Engineer: What surface does this antibody Fv cover?

Analyst: A patch of loops and neighbouring helices on the BRCT domain of DNA ligase from Alkaliphilus oremlandii, mixing charged and hydrophobic side chains. Every structure and effect on binding described here comes from computation, not experiment.

Engineer: The target sequence is: QQENIFLGKTVVVTGTLEKYGRKEIKELLEKLGAKVTGSVSKNTDFLLAGEAAGSKLEKAMEIIASGVETSLRIISEAEFEAML

The starting design is: VH: EVQLVESGGGLVQPGGSLRLSCAASGFKLYSFRMNWVRQAPGKGLEWVGEIETMVAGGTTHYAESVKGRFTISRDDSKNSLYLQMNSLKTEDTAVYYCARYPRGRNRIDDEDPPEEPWGQGTTVTVSS VL: DIVMTQTPLSLSVTPGQPASISCKSSQSLVFYRGRNLLNWVLQKPGQSPQRLIYEASNRDSGVPDRFSGSGSGTDFTLKISRVEAEDVGVYYCMQEYSLITFGQGTKLEIK

Structure prediction before any mutation:
């Protein structure tokens, strides 16, 4: 499989995406070699946050603001698309 | 309870400026694209502009009729949305609403879909 | 800009009778995944607007099932199967495919 930014990464998806439904985004991320999980932690690499993102976005912002060492990055759908 | 409350309307002369505020309660503003919509006396609804979430870059878009004169901003820490109106014209006379319009209701996770609140509006009158 | 054209602009309906409002867009509103980004909004007298229908055919929470939306692409219809006194107001179609624009509104009155 071709190298890409998401290969080997842990990704959480939350909110509503414009271009993807729940099954579709999970399948795409897994095809890229990402591990899609339901919970945000300091070990999460990306939170893909759509519109109306809820408690998972809050958790991610809290982790980042805490100053704990993490690779966690919050990305928009547009950023996700640009990273493909 | 989810609410949006607009304030800052009033009487202003043509060429003047006015700043409207929209206070959100019962939800976190940072998760939502927000909109301003206006309604001139006896007329229909007219979209004024939008501001995206800060995750999406906080990008703003405006109706052609207000572009270059109006600026939308948000302060997510204060749960507030703003509309700065400059170079006001008599045709800007209207009731101004803030509104939350997330697209669709199909969530990627299991959280409940949000309501679509509008505020009660604040009146701006531009008259000499 | 996408132009939204509503017909009729005014309706006067006997209580219990049906009503139908047409909305046409100047271009297709079909978005990713086949979603028609067309909404119907009601503004009752003296009230703020409220959304009734999203994505052409989906009723918002709390909206009575006598309201139904249909259509795709450029042609959309809102139907009220049995008009009640509380349905009085101005109905707008609203696109969100590219920015946001509203139709001119259709004023519904009871005869």
């Amino acid at each position: 499989q071709q190298e890409n930014i998401f290969l080997g990464k842990t990704v959480v998806v939350t909110g509503t995406l414009e271009k993807y439904g729940r099954k579709e985004i999970k399948e795409l991320l897994e095809k890229l070699g990402a591990k899609v999980t339901g919970s945000v932690s300091k070990n999460t690499d990306f939170l893909l946050a759509g519109e109306a993102a809820g408690s998972k976005l809050e958790k991610a912002m809290e982790i980042i603001a805490s100053g704990v060492e993490t690779s966690l990055r919050i990305i928009s759908e547009a950023e996700f698309e640009a990273m493909l | 309870e989810v609410q949006l409350v607009e304030s800052g309307g009033g009487l202003v002369q043509p060429g003047g400026s006015l700043r409207l505020s929209c206070a959100a309660s019962g939800f976190k503003l940072y998760s939502f694209r927000m909109n301003w919509v206006r309604q001139a006396p006896g007329k229909g609804l007219e979209w004024v502009g939008e501001i995206e979430t800060m995750v999406a870059g906080g990008t703003t878009h405006y109706a052609e009729s207000v572009k270059g004169r109006f600026t939308i901003s948000r302060d997510d820490s204060k749960n507030s949305l703003y509309l700065q109106m400059n170079s006001l014209k008599t045709e800007d006379t209207a009731v101004y609403y803030c509104a939350r319009y997330p697209r669709g209701r199909n969530r990627i996770d299991d959280e409940d879909p949000p309501e679509e609140p509008w505020g009660q509006g604040t009146t701006v009158t531009v008259s000499s | 800009d996408i132009v939204m054209t509503q017909t009729p602009l005014s309706l006067s309906v006997t209580p219990g009778q049906p009503a139908s409002i047409s909305c046409k867009s100047s271009q297709s509103l079909v978005f990713y995944r086949g979603r028609n980004l067309l909404n119907w909004v009601l503004q009752k007298p003296g009230q703020s607007p409220q959304r009734l229908i999203y994505e052409a055919s989906n009723r918002d929470s709390g909206v009575p099932d006598r309201f139904s939306g249909s259509g795709s692409g450029t042609d959309f219809t809102l139907k009220i199967s049995r008009v009640e006194a509380e349905d009085v107001g101005v109905y707008y179609c609203m696109q969100e495919y590219s920015l946001i624009t509203f139709g001119q509104g259709t004023k519904l009155e009871i005869k």

With each chain numbered sequentially, what sits where?

Analyst: Heavy-chain CDR-H1 lies along target E51 to M61, CDR-H2 reaches target I74 and S76, and CDR-H3 spreads over target V13 to R22. Light-chain CDR-L1 meets target E18 to E24.

Engineer: The first round combines heavy-chain I108W and D109S with light-chain F31K and R33M. What happens?

Analyst: The set is predicted to be neutral, so the start remains the reference, our running best. Heavy-chain W108 rests on target T16, giving up isoleucine's broad packing and backbone hydrogen bonds, and S109 loses its bonds too. Light-chain M33 forfeits the salt bridge to target E24. The contacts don't explain why these losses are tolerated.

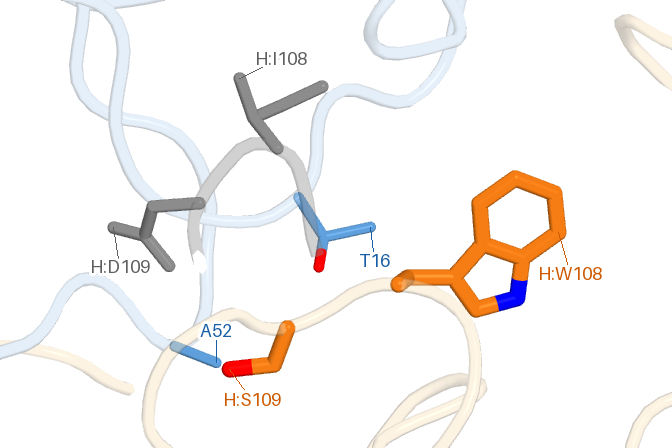
Heavy-chain I108W and D109S near target T16 and A52, with the old binder laid onto the new pose, old side chains gray, new ones orange and target residues blue. Dashes in these pictures mark polar contacts in a single prediction; the text follows the consensus of the predictions, so the two can differ.

Engineer: And heavy-chain R33N alone?

Analyst: It ranks about the same and is dropped. This CDR-H1 position loses its salt bridges to target E18 and E51 but keeps its packing and backbone hydrogen bond with E51. The charge seems dispensable, perhaps because CDR-H3 makes compensating bonds.

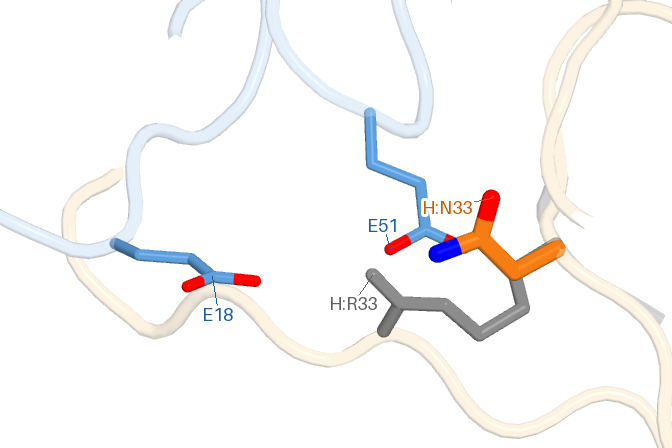
Heavy-chain R33N beside target E18 and E51.

Engineer: What about heavy-chain R33K and Y101S with light-chain Y32E?

Analyst: Predicted affinity falls sharply. No reliable pose emerges, so the new contacts are unknown. Before, heavy-chain R33 paired with target E18 and E51, and light-chain Y32 lay against target K19.

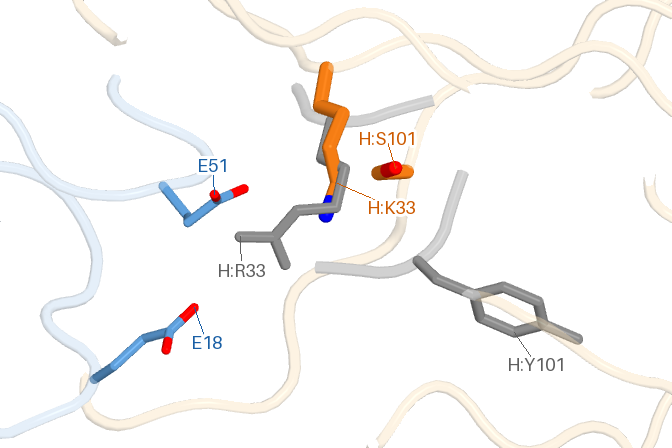
Heavy-chain R33K and Y101S with target E18 and E51.

Engineer: How does light-chain F31K fare by itself?

Analyst: It ranks higher and becomes the reference. Phenylalanine packed against target E18, whereas lysine forms a salt bridge with it. Charge pairing plausibly explains the gain, although heavy-chain R33 loses its own bridge to that glutamate.

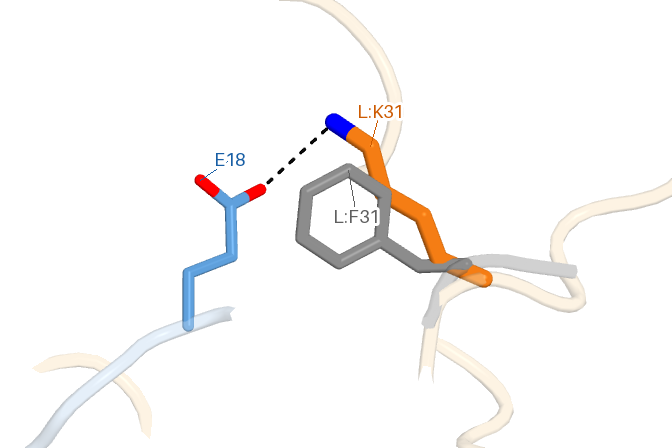
Light-chain F31K beside target E18.

Engineer: Next, heavy-chain Y30F with light-chain Y32R and R33N?

Analyst: That ranks far lower. The old residues covered target L57 and M61 from the heavy chain and target E18 to E24 from the light chain. Removing the salt bridge to E24 may matter, but there is no dependable pose to inspect.

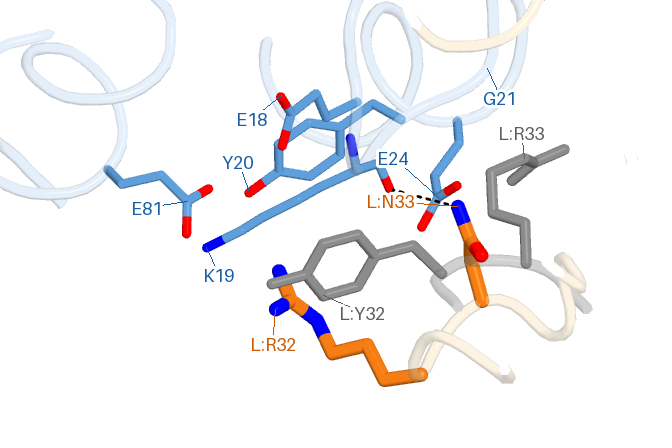
Light-chain R33N and Y32R with target E18, K19, Y20 and E24.

Engineer: Heavy-chain S31M, Y101I and R107K, plus light-chain Y32H?

Analyst: The modelled interface deteriorates. Heavy-chain M31 keeps the backbone bond to target A52 but cannot replace serine's bond to A53. Heavy-chain K107 loses arginine's hold on target G15 and A52, and light-chain H32 keeps target K19 but leaves E18. Any of these could contribute.

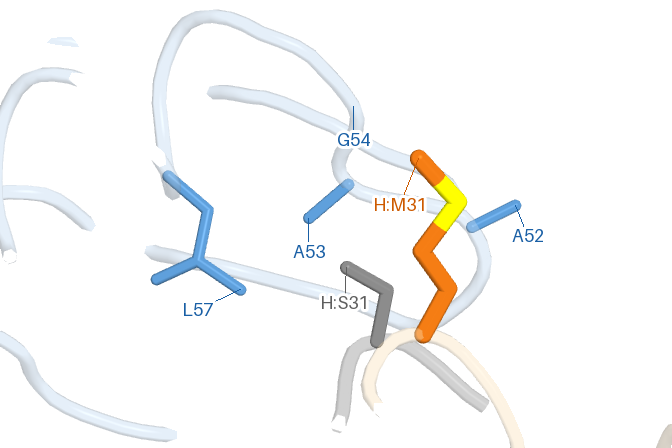
Heavy-chain S31M near target A52, A53 and G54.

Engineer: What of heavy-chain S31E, P102M and R105S with light-chain E96I?

Analyst: Predicted affinity rises greatly, and all four enter the reference. In CDR-H3, heavy-chain M102 packs against target T16, E51 and A52, where proline only grazed the latter two. Heavy-chain E31 hydrogen-bonds to the backbone of target G54. Heavy-chain S105 makes little contact and light-chain I96 nothing steady. Flexible methionine may fill space better, but no replacement is isolated.

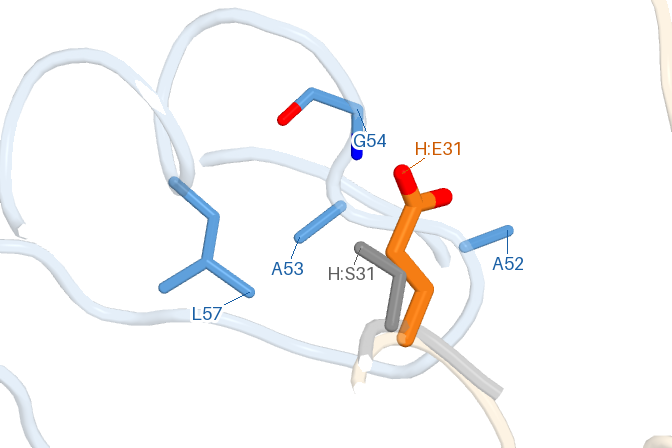
Heavy-chain S31E near target A52, A53 and G54.

Engineer: Then heavy-chain M54L with light-chain K31F and Y32H?

Analyst: This is predicted to be beneficial and becomes the reference. Light-chain K31 was by now only brushing target E18, so there was probably little charge pairing to lose. The restored phenylalanine covers target E18 and K19, and light-chain H32 stays on K19. Heavy-chain L54 just reaches target M61.

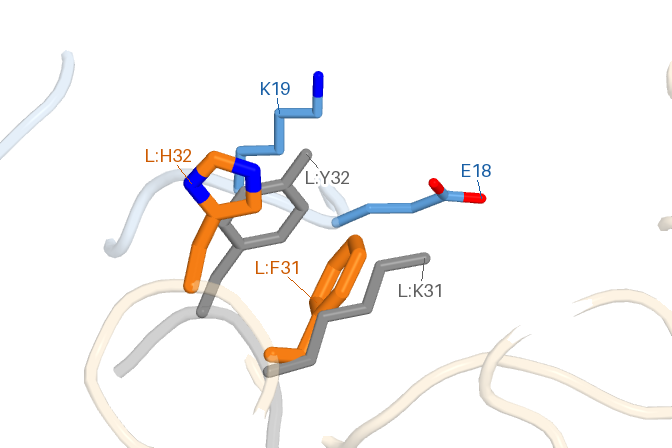
Light-chain Y32H and K31F beside target E18 and K19.

Engineer: Heavy-chain K28Y, F32H and D109S, with light-chain F31W?

Analyst: Predicted affinity is lower. Light-chain W31 trades packing on target E18 and K19 for a bond to the E18 backbone, and heavy-chain S109 loses a faint contact with target R22. New packing of heavy-chain Y28 against target E58 apparently doesn't compensate.

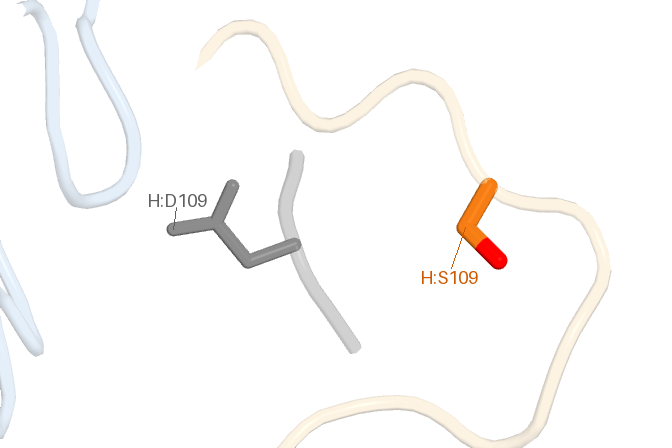
Heavy-chain D109S, with the old binder laid onto the new pose and no target residue close enough to draw.

Engineer: How about heavy-chain N106T and R107F with light-chain H32Q and R33N?

Analyst: The design ranks lower. Heavy-chain F107 gains packing on target T16, and light-chain Q32 bonds to the backbone of target K19. However, short, neutral light-chain N33 cannot keep the salt bridge to target E24, a possible cause.

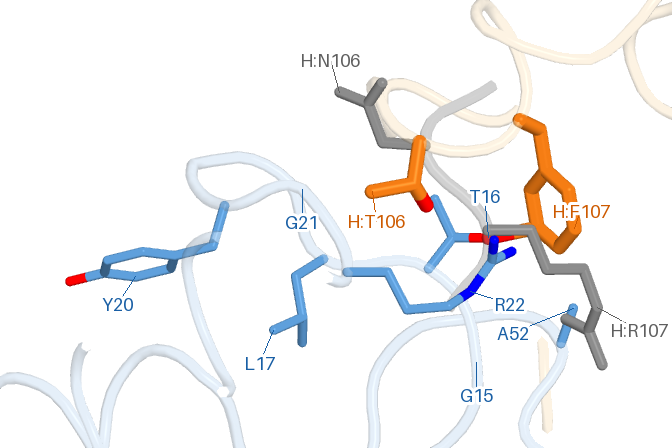
Heavy-chain N106T and R107F near target G15, T16, L17 and Y20.

Engineer: And heavy-chain E31H, F32A and I108M with light-chain H32E?

Analyst: The modelled interface deteriorates badly. Heavy-chain H31 and M108 gain contacts, but A32 loses the ring that rested on target A52. Light-chain E32 still touches target K19, while adding negative charge to a region that includes target E18. Either might outweigh the extra packing.

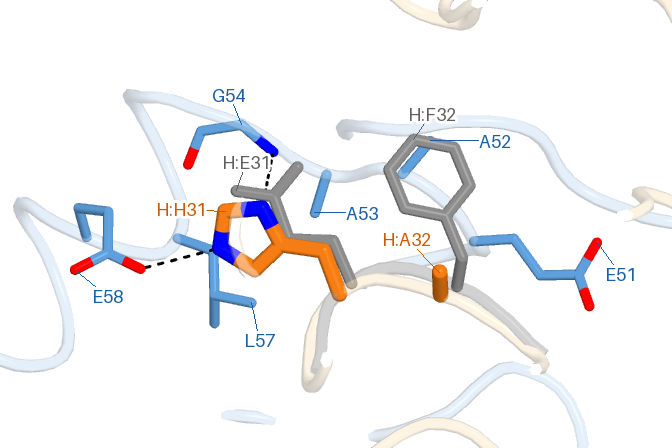
Heavy-chain E31H and F32A near target A52, G54 and E58.

Engineer: What do heavy-chain K28Y and V55Y do?

Analyst: They are predicted to be strongly deleterious. In CDR-H2, valine fitted against target A49, L57, I74, I75 and S76. Tyrosine loses the last two and bonds to the backbone of target G50, suggesting the ring fits this largely hydrophobic patch poorly. Heavy-chain Y28 has no steady contact, though losing a lysine near target E58 could also cost something.

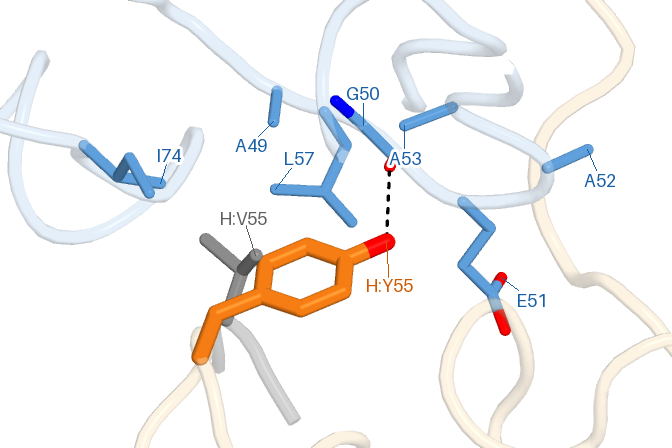
Heavy-chain V55Y among target A49, G50, L57 and I74.

Engineer: Heavy-chain E31S and N106K?

Analyst: Predicted affinity falls. Serine removes a like charge near target E58, but swaps the bond to target G54 for one to A53. Lysine grazes only target T16, where asparagine skimmed more of that loop. The two effects can't be separated.

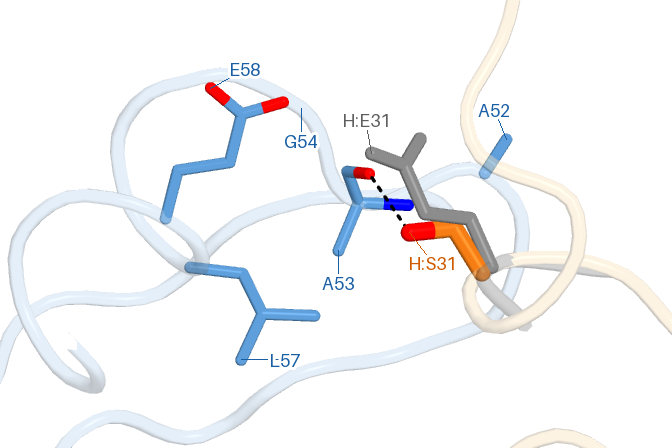
Heavy-chain E31S near target A53, G54 and E58.

Engineer: Heavy-chain A56G, G58S and Y101I?

Analyst: Predicted affinity is essentially unchanged, and the reference stays. All three are peripheral before and after: heavy-chain position 56 grazes target S76, 101 grazes target E51, and 58 has no steady partner.

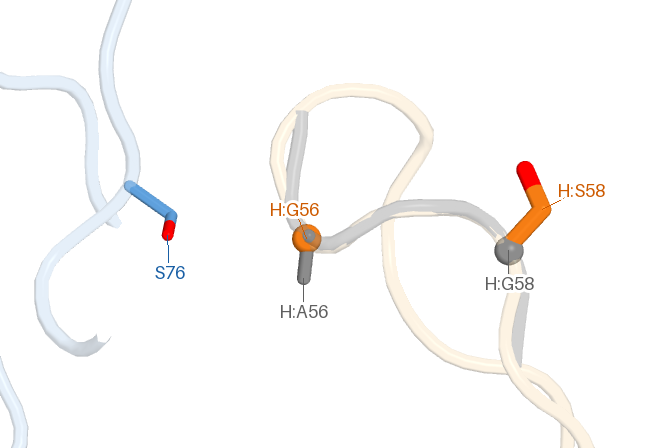
Heavy-chain A56G and G58S near target S76.

Engineer: What about heavy-chain E31F and A56H with light-chain H32Y and R33N?

Analyst: This round ranks much lower, and the binder cannot be placed with confidence. It removes the side chains that bonded to target G54 and E24, which might contribute.

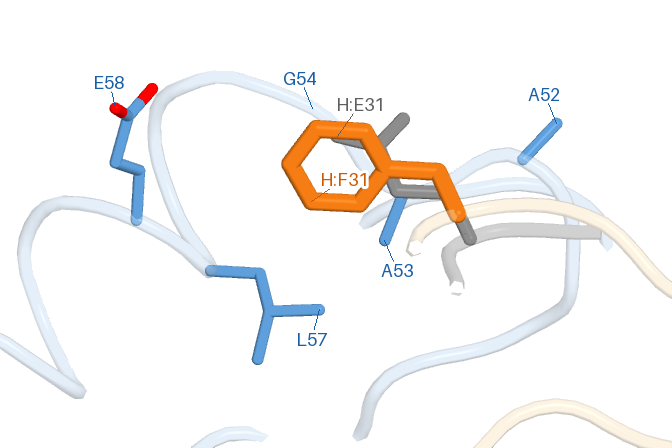
Heavy-chain E31F with target A52, G54 and E58.

Engineer: And heavy-chain A56G with D110G?

Analyst: The modelled interface improves, giving a new reference. Heavy-chain G56 still skims target S76, and position 110 has no steady contact either way, but neighbouring D109 now packs against target R22. Glycine may let CDR-H3 settle differently. A56G was part of a neutral set earlier, which points toward D110G without isolating it.

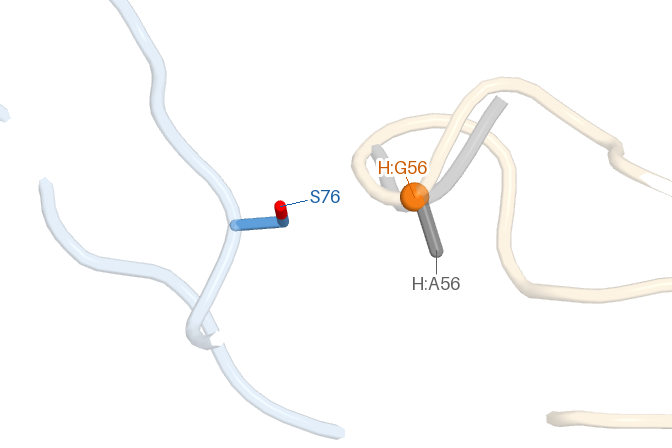
Heavy-chain A56G beside target S76.

Engineer: Heavy-chain V55W, M102K, G104M and N106R?

Analyst: Predicted affinity is far lower, with no trustworthy pose. Tryptophan may crowd the patch around target L57 and I74, and lysine puts a charge where methionine packed against target T16 and E51. Both explanations are conjecture.

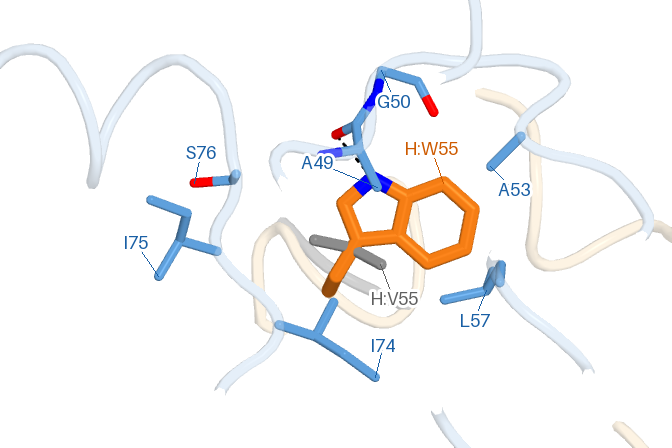
Heavy-chain V55W with target A49, L57, I74 and S76.

Engineer: Which design comes out best overall?

Analyst: The reference made by adding heavy-chain A56G and D110G, which ranks far higher than the start. It also carries heavy-chain S31E, M54L, P102M and R105S, and light-chain Y32H and E96I.

Its sequence is: VH: EVQLVESGGGLVQPGGSLRLSCAASGFKLYEFRMNWVRQAPGKGLEWVGEIETLVGGGTTHYAESVKGRFTISRDDSKNSLYLQMNSLKTEDTAVYYCARYMRGSNRIDGEDPPEEPWGQGTTVTVSS VL: DIVMTQTPLSLSVTPGQPASISCKSSQSLVFHRGRNLLNWVLQKPGQSPQRLIYEASNRDSGVPDRFSGSGSGTDFTLKISRVEAEDVGVYYCMQIYSLITFGQGTKLEIK

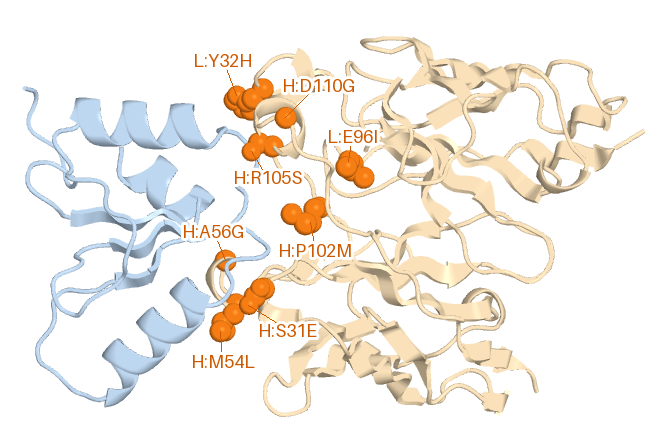
The whole final complex, with the target pale blue, the binder pale orange and side chains that differ from the start as orange spheres.

Engineer: So what does this target want from a binder?

Analyst: The predictions favor aromatic heavy-chain Y30 against target L57 and M61, and heavy-chain F32 against target A52. Between them, heavy-chain E31 bonds to the target backbone at A52 and G54. Compact heavy-chain V55 suits the hydrophobic patch around target I74, and flexible heavy-chain M102 covers target T16 and E51.

Around that packing, the favored design pairs charges: heavy-chain R33 and R103 with target E18, heavy-chain E111 with target R22, and light-chain R33 with target E24. Heavy-chain position 33 also tolerates asparagine in the starting design. Light-chain F31 and H32 lay rings over target E18 and K19, though lysine at 31 is favored where it forms a salt bridge.

The predictions argue against large aromatics at heavy-chain 55, replacing heavy-chain F32, glutamate at light-chain 32 and asparagine at light-chain 33. Each of those warnings comes from combined replacements, so each remains an inference.